The surface that this antibody Fv covered on its target, a DUF427 domain-containing protein from Dikarya, was a patch of strands and loops. The strands offered valines and isoleucines among polar residues, and one loop carried a pair of glutamates. All the structures and outcomes here were computed predictions, with no experimental check.

The target's sequence was: MSCATAKIGKTVLAKTDQWECVEGNVYFPRSSLQDSTGAFSLVKCDASTHCPWKGKASYYDIVIAETETVISEAAWYYEEPYKAAQNIKDYIAFYKNKVDVVVVVE

The starting design was: VH: EVQLLQSGAELVRPGALVKLSCKASGFDVKYLLIHWVKQRPEQGLEWFGWIYPEVDQIIYDPKFQGKASITADTSSNTAYLQLSSLTSEDTAVYYCAGRILYYETERYWGQGTSVTVSS VL: DVLMTQTPLSLPVSLGDQASISCRSSQSLLDEFGNILLEWYLQKPGQSPKLLIYKASNRASGVPDRFSGSGSGTDFTLKISRVEAEDLGVYYCFQRVKSPRTFGGGTKLEIK

Folding the sequences together gives this model.
Amino acid sequence: MSCATAKIGKTVLAKTDQWECVEGNVYFPRSSLQDSTGAFSLVKCDASTHCPWKGKASYYDIVIAETETVISEAAWYYEEPYKAAQNIKDYIAFYKNKVDVVVVVE
Amino acid sequence: EVQLLQSGAELVRPGALVKLSCKASGFDVKYLLIHWVKQRPEQGLEWFGWIYPEVDQIIYDPKFQGKASITADTSSNTAYLQLSSLTSEDTAVYYCAGRILYYETERYWGQGTSVTVSS
Amino acid sequence: DVLMTQTPLSLPVSLGDQASISCRSSQSLLDEFGNILLEWYLQKPGQSPKLLIYKASNRASGVPDRFSGSGSGTDFTLKISRVEAEDLGVYYCFQRVKSPRTFGGGTKLEIK
């Protein structure tokens, strides 16, 4: 059974059996976010980057509710990706140096 | 200058309900993390919850869940604390305290609201 | 809940003395990012609490350098190198590593 999980410490951010992998990054569908539990929040920040074939990336800070810990610019997504990246539209990827992203195949 | 102005003193009977306000000025309450703290007469401080209105996130001390209801109204720039089923144990000063989430060096405390539950 | 134990409960001093206040927690206040989520507050008579120290050892804005915090794990100390009249009041330690947040019972700094 294959599963992708993103977490910070004990806080699970996302868990899914369906994800996209693009350029070594795991892109989580928004339905897989565990944000309804109140354990964390995604807060849009002013950062952006541009990829020639994916488009403009927008960024989130992650706020861990229990400790009020802010992990700055820890996640990104493409709101209006170019045609070649429509499969990751609004999906969320996390920086692996800030978020523990684990994929288990089988 | 960020300031929190709390509503005036309350004298209420047991079993009543009271709603206390904490109005922010000089900053948008939407972006404040607002804590609520209780202090009974001549006693220490007791935290019981916070709200972050930007993402509508609320955390309670489980001991106060059901007793306390924390809300915010961004259109009036005001956070609220509602206390229900009041008893003599609820007689206290109630503080709101705000923090700008990305800024660790300051806290913004209201002046406190005295609630007296008298039979 | 994380129990926060302060000693002493009352600390009589003369102005100019050094003062030292202890706070012990029932569990570590270290988060997974290496931050020690301990704060110190001063509540002067008739006033709201005021932040002195955050993350165990960092002075808040406008706090004089005669205040210093130290400690790690479960054992923390607030020191005042030369007590002034404006320093009198009740000192609280506070943890925010776990919910619910908890305060220590307070230490009253008062004149002999």

We numbered residues sequentially along each chain, without an antibody scheme. At the start, target Glu68 was surrounded by heavy Leu33, His35 and Arg99 and light Arg101. Each mutant was built on, and compared with, the best design so far, which we called the template.

We began with aspartate in place of light Glu32, and this mutant was predicted to bind about as well. Both acids rested against target Gly9, and the shorter one added a hydrogen bond to the backbone of target Lys10, with no evident benefit. The glutamate stayed.

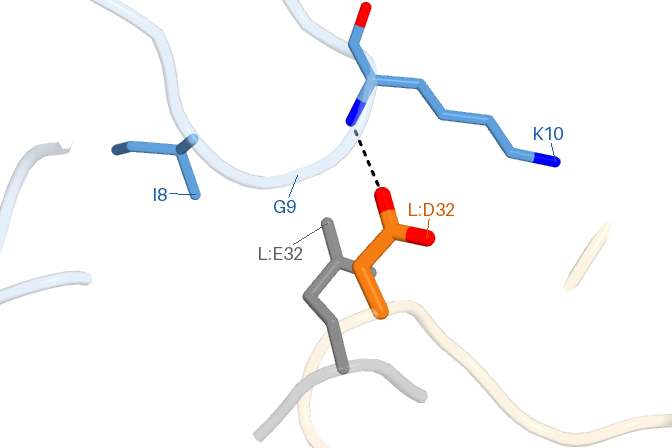
Aspartate in place of light Glu32 beside target Ile8, Gly9 and Lys10, with the old side chain gray, the new one orange and the target's residues blue. Here and below, any dashes link polar atoms that lie close in one sampled model; the text follows the consensus of the predictions, so the two can differ.

Phenylalanine in place of heavy Tyr102, with histidine in place of light Phe33, destabilized the modelled complex. The tyrosine had hydrogen-bonded to target Asp61 and leaned on Val70, while light Phe33 had covered target Ile8, Thr69 and Ile71. The mutant could not be placed reliably, so the missing hydroxyl and the more polar light-chain ring were only suspects.

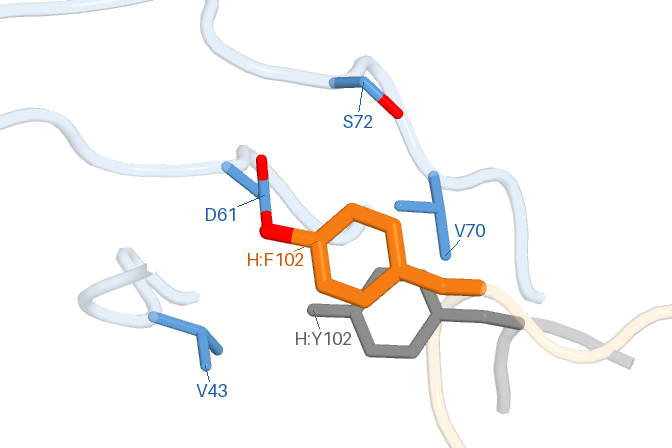
Phenylalanine in place of heavy Tyr102, near target Asp61 and Val70.

With alanine in place of heavy Leu33, aspartate in place of heavy Trp50 and glycine in place of heavy Arg99, predicted affinity turned out lower. Leucine and arginine had met target Glu68, the latter through a salt bridge, and tryptophan had lain against target Ala65. No dependable pose emerged, but removing a positive charge and adding a negative one near a glutamate was plausibly costly.

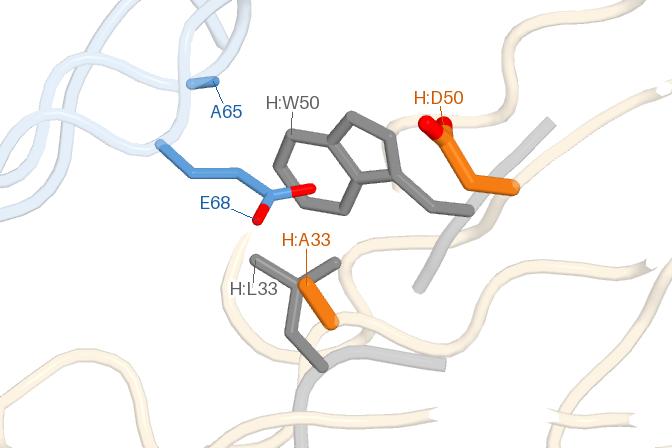
Aspartate in place of heavy Trp50 and alanine in place of heavy Leu33, near target Ala65 and Glu68.

Given leucine in place of heavy Gln57 and lysine in place of light Phe33, binding was expected to stay level. Leucine traded hydrogen bonds to target Gly38 and Ser41 for packing against Gly38 and Ala65. Lysine kept target Thr69, lost Ile8 and Ile71, and hydrogen-bonded to the Val70 backbone. Gains and losses may have cancelled, and neither substitution was kept.

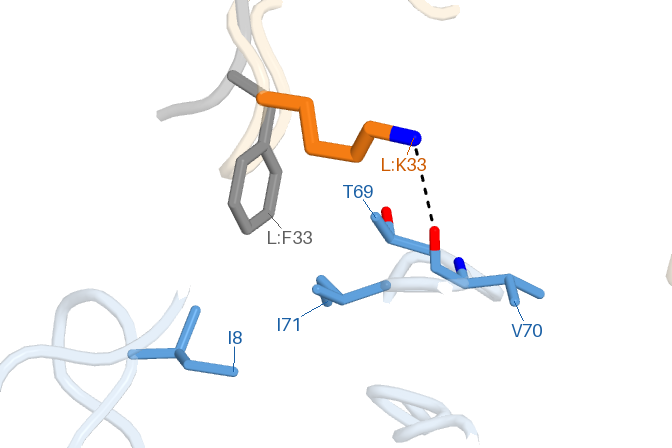
Lysine in place of light Phe33, near target Ile8, Thr69, Val70 and Ile71.

With alanine in place of light Val97 and leucine in place of light Ser99, computed affinity improved. Position 97 only grazed target Glu66 and Thr67 either way, but leucine settled against Glu66, which serine had scarcely reached. That packing was a possible explanation, though the pair was never separated. Both entered the template.

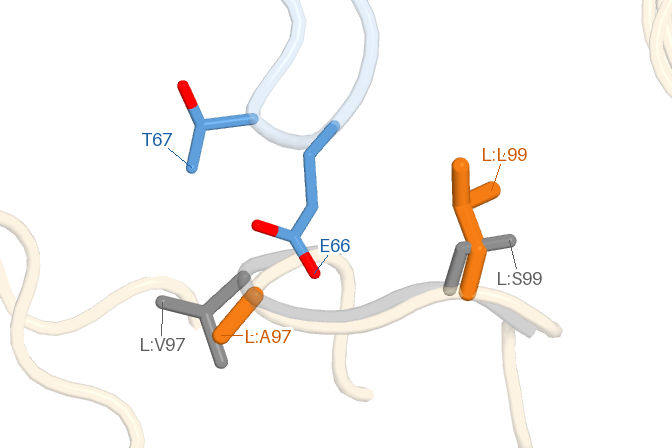
Alanine in place of light Val97 and leucine in place of light Ser99, near target Glu66 and Thr67.

Against this template, the mutant with isoleucine in place of heavy Leu101 and asparagine in place of light Arg96 lost on predicted affinity. Isoleucine held target Val63 and Val70 but no longer met Glu68. Asparagine, perhaps too short, lacked the arginine's hydrogen bond to the backbone of target Thr67.

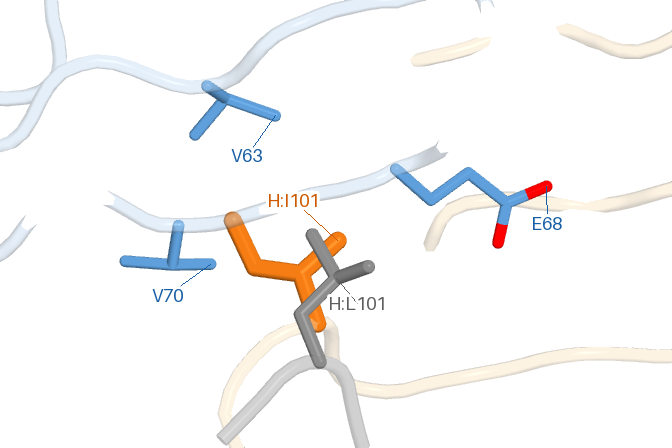
Isoleucine in place of heavy Leu101, near target Val63, Glu68 and Val70.

The mutant with asparagine in place of light Leu99 and tyrosine in place of light Arg101 was predicted to bind worse. Leucine had rested on target Glu66, while arginine had bonded to that residue's backbone and paired with target Glu68. The new arrangement was uncertain, but a neutral tyrosine could not have supplied that salt bridge.

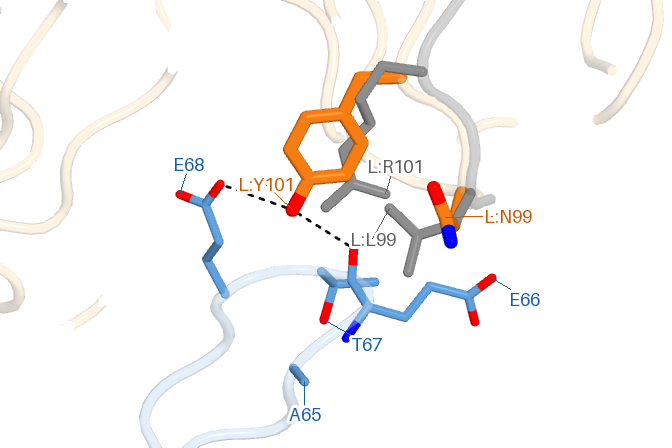
Tyrosine in place of light Arg101 and asparagine in place of light Leu99, near target Glu66 and Glu68.

Leucines in place of heavy Tyr52 and Gln57, with threonine in place of light Ile36, stabilized the modelled complex. Leu52 reached target Val63, where tyrosine had made no lasting contact. Leu57 exchanged a hydrogen bond to target Gly38 for packing against Gly38 and Ser41, and light position 36 had no steady contact before or after. Nearby, heavy Val55 gained target Val43 and heavy Ile59 gained target Ala65, suggesting a better nonpolar fit across the loop. All three substitutions were carried forward.

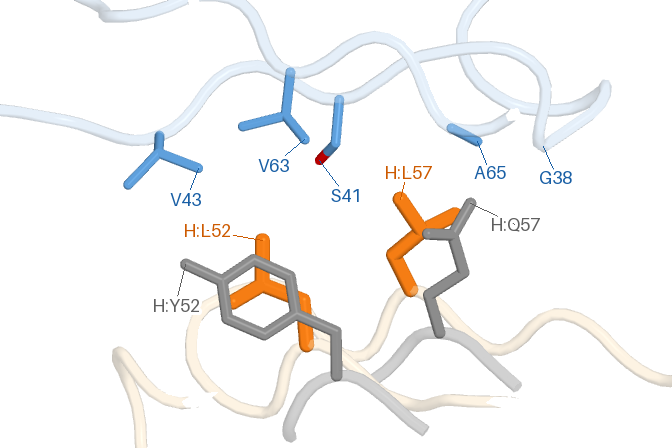
Leucines in place of heavy Gln57 and Tyr52, near target Gly38, Ser41 and Val63.

With isoleucine in place of heavy Leu33, predicted affinity turned out higher. Both isomers sat against target Glu68, and light Arg101 even lost a hydrogen bond to the backbone of target Ala65, so the contacts did not explain the gain. Isoleucine joined the template.

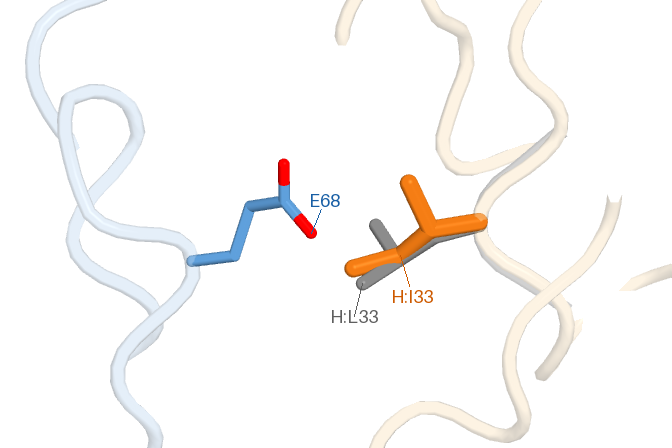
Isoleucine in place of heavy Leu33, near target Glu68.

Given phenylalanine in place of heavy Leu101, leucine in place of light Asp31 and tyrosine in place of light Phe33, binding was expected to fall sharply. Heavy Leu101 had fitted against target Val63 and Val70, light Asp31 against target Thr67, and light Phe33 against target Ile8, Ile64 and Thr69. The larger side chains may have crowded these sites, but there was no trustworthy pose to show it.

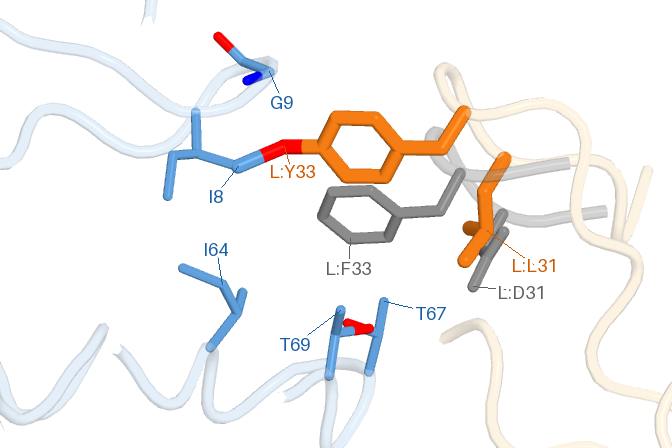
Tyrosine in place of light Phe33 and leucine in place of light Asp31, near target Ile8, Ile64, Thr67 and Thr69.

With valine in place of light Glu32 and histidine in place of light Lys98, computed affinity was reduced. Valine still touched target Gly9 but lacked the hydrogen bond that glutamate now made to the target Lys10 backbone. Histidine, just brushing target Glu66, removed a like charge from beside Lys10, yet any relief was apparently outweighed.

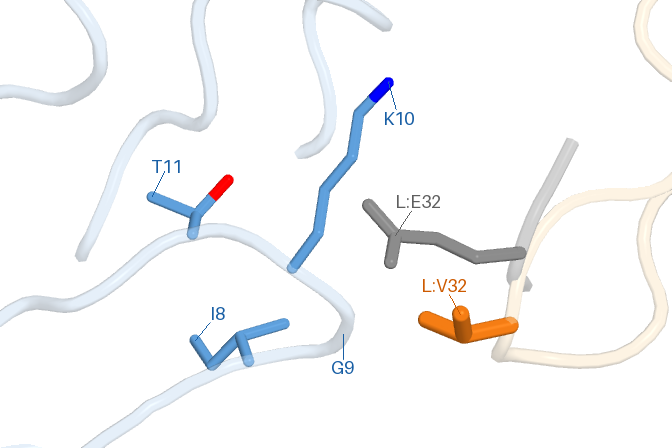
Valine in place of light Glu32, near target Gly9 and Lys10.

Against the template, leucine in place of heavy Trp50 lost on predicted affinity. The broad indole had spanned target Ala65 and Glu68, whereas leucine reached only Glu68, and heavy Leu52 slipped off target Val63. The smaller side chain probably left this space underfilled.

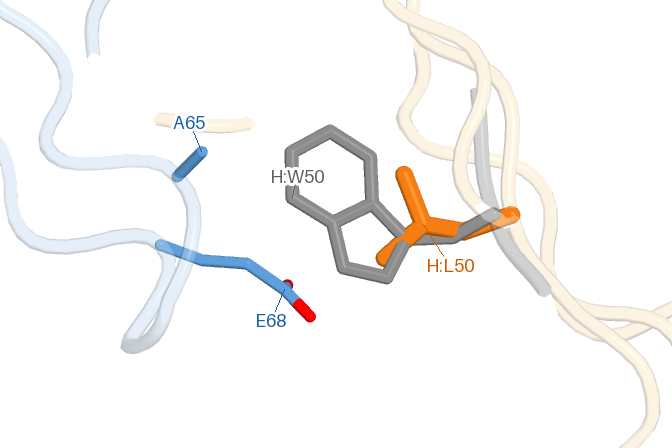
Leucine in place of heavy Trp50, near target Ala65 and Glu68.

The mutant with valine in place of heavy Ile33 was predicted to bind worse. One carbon smaller, valine hardly reached target Glu68. Since leucine had also fared worse than isoleucine, both reach and shape seemed to matter here.

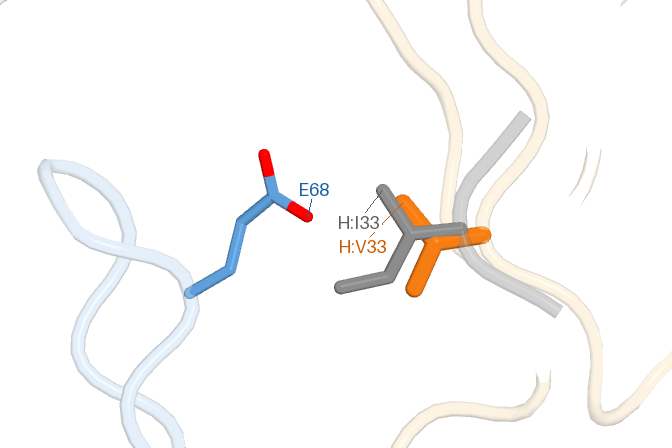
Valine in place of heavy Ile33, near target Glu68.

Glutamate in place of heavy Arg99, asparagine in place of heavy Leu101 and tryptophan in place of heavy Tyr102 greatly destabilized the modelled complex. The originals had supplied a salt bridge to target Glu68, packing against target Val63 and Val70, and a hydrogen bond to target Asp61. The mutant's position was unresolved, leaving charge repulsion, lost packing and added bulk all possible causes.

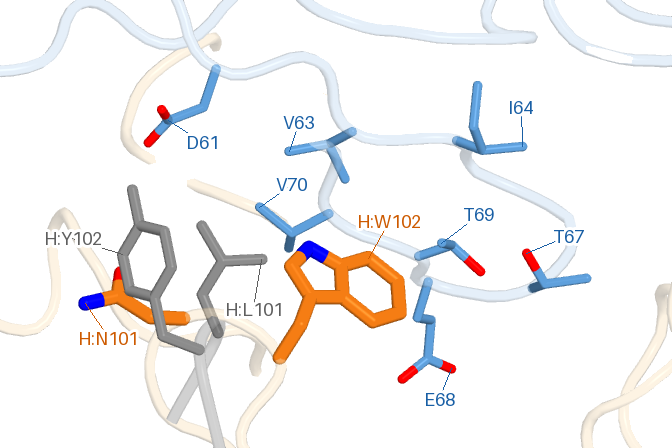
Tryptophan in place of heavy Tyr102 and asparagine in place of heavy Leu101, laid onto the template's pose near target Asp61, Val63 and Val70.

With valine in place of light Glu32, this time alone, predicted affinity turned out lower. Valine merely skimmed target Ile8 and Gly9, the bond to the Lys10 backbone disappeared, and light Arg96 lost a salt bridge to target Glu68. Aspartate had been tolerated earlier, so an acidic side chain seemed to suit this spot.

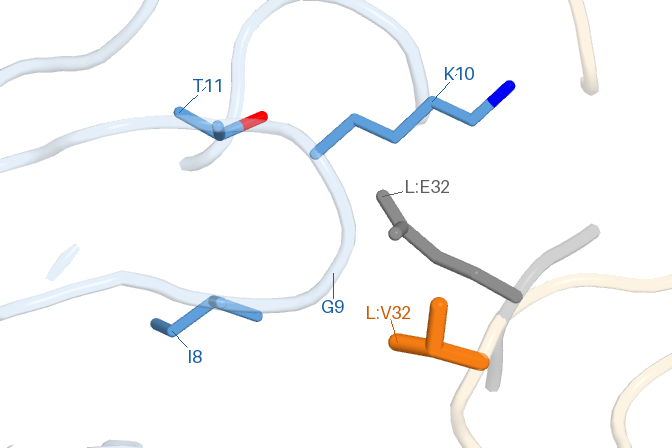
Valine in place of light Glu32, near target Ile8, Gly9 and Lys10.

Given alanine in place of heavy Leu52, binding was expected to drop far below the template's. Alanine lost the contact with target Val63, and light Glu32 lost its bond to target Lys10. With bulky tyrosine also making no steady contact, leucine may have been the size that best seated this loop.

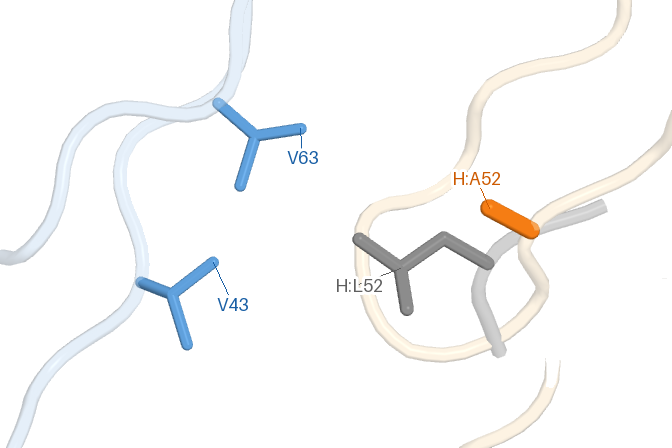
Alanine in place of heavy Leu52, near target Val43 and Val63.

With threonine in place of heavy Val55, computed affinity improved. Similar in shape to valine, threonine preserved the packing against target Ser41 and Val43 and added a hydrogen bond to Ser41, a likely source of the gain. Heavy Tyr31 and Leu101 also reached target Val43. Heavy Leu52 left target Val63, suggesting that this contact alone had not explained its value. Threonine was kept.

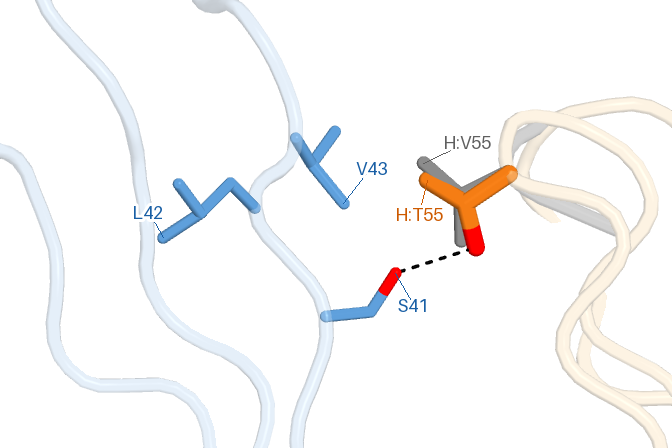
Threonine in place of heavy Val55, near target Ser41, Leu42 and Val43.

That mutant was the best design overall, predicted to bind far better than the start. It carried heavy Ile33, Leu52, Thr55 and Leu57, and light Thr36, Ala97 and Leu99.

Its sequence was: VH: EVQLLQSGAELVRPGALVKLSCKASGFDVKYLIIHWVKQRPEQGLEWFGWILPETDLIIYDPKFQGKASITADTSSNTAYLQLSSLTSEDTAVYYCAGRILYYETERYWGQGTSVTVSS VL: DVLMTQTPLSLPVSLGDQASISCRSSQSLLDEFGNTLLEWYLQKPGQSPKLLIYKASNRASGVPDRFSGSGSGTDFTLKISRVEAEDLGVYYCFQRAKLPRTFGGGTKLEIK

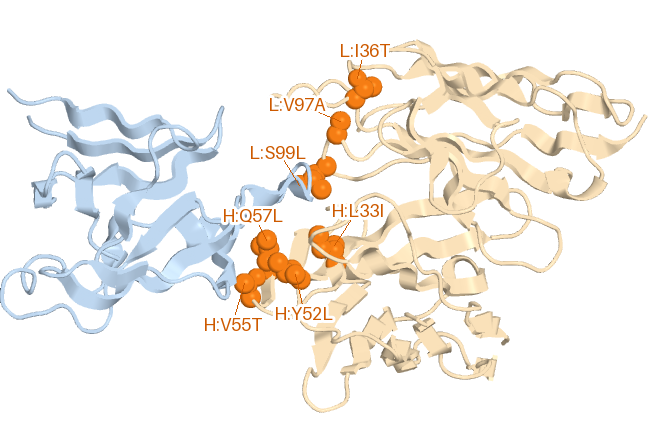
The whole final complex, with the target pale blue, the binder pale orange and side chains that differ from the start as orange spheres.

So what did this target want? The predictions favored enclosing target Glu68 with positive charge from heavy Arg99 and light Arg101, a hydrogen bond from heavy His35, and close packing from heavy Ile33 and Trp50. Over the nonpolar strands they favored keeping heavy Leu101 and light Phe33, with heavy Tyr102 bonding to target Asp61, though these, like the arginines, were only changed in combination. Leucines at heavy 57 and light 99 likewise arrived within favorable groups.

The clearest predicted preferences came from single substitutions: isoleucine at heavy 33, a broad aromatic at heavy 50, leucine at heavy 52, a small hydroxyl-bearing side chain at heavy 55 and an acid at light 32. The predictions argued against shrinking heavy 33, 50 or 52, putting valine at light 32, and combinations that stripped arginines from around the target's acidic loop.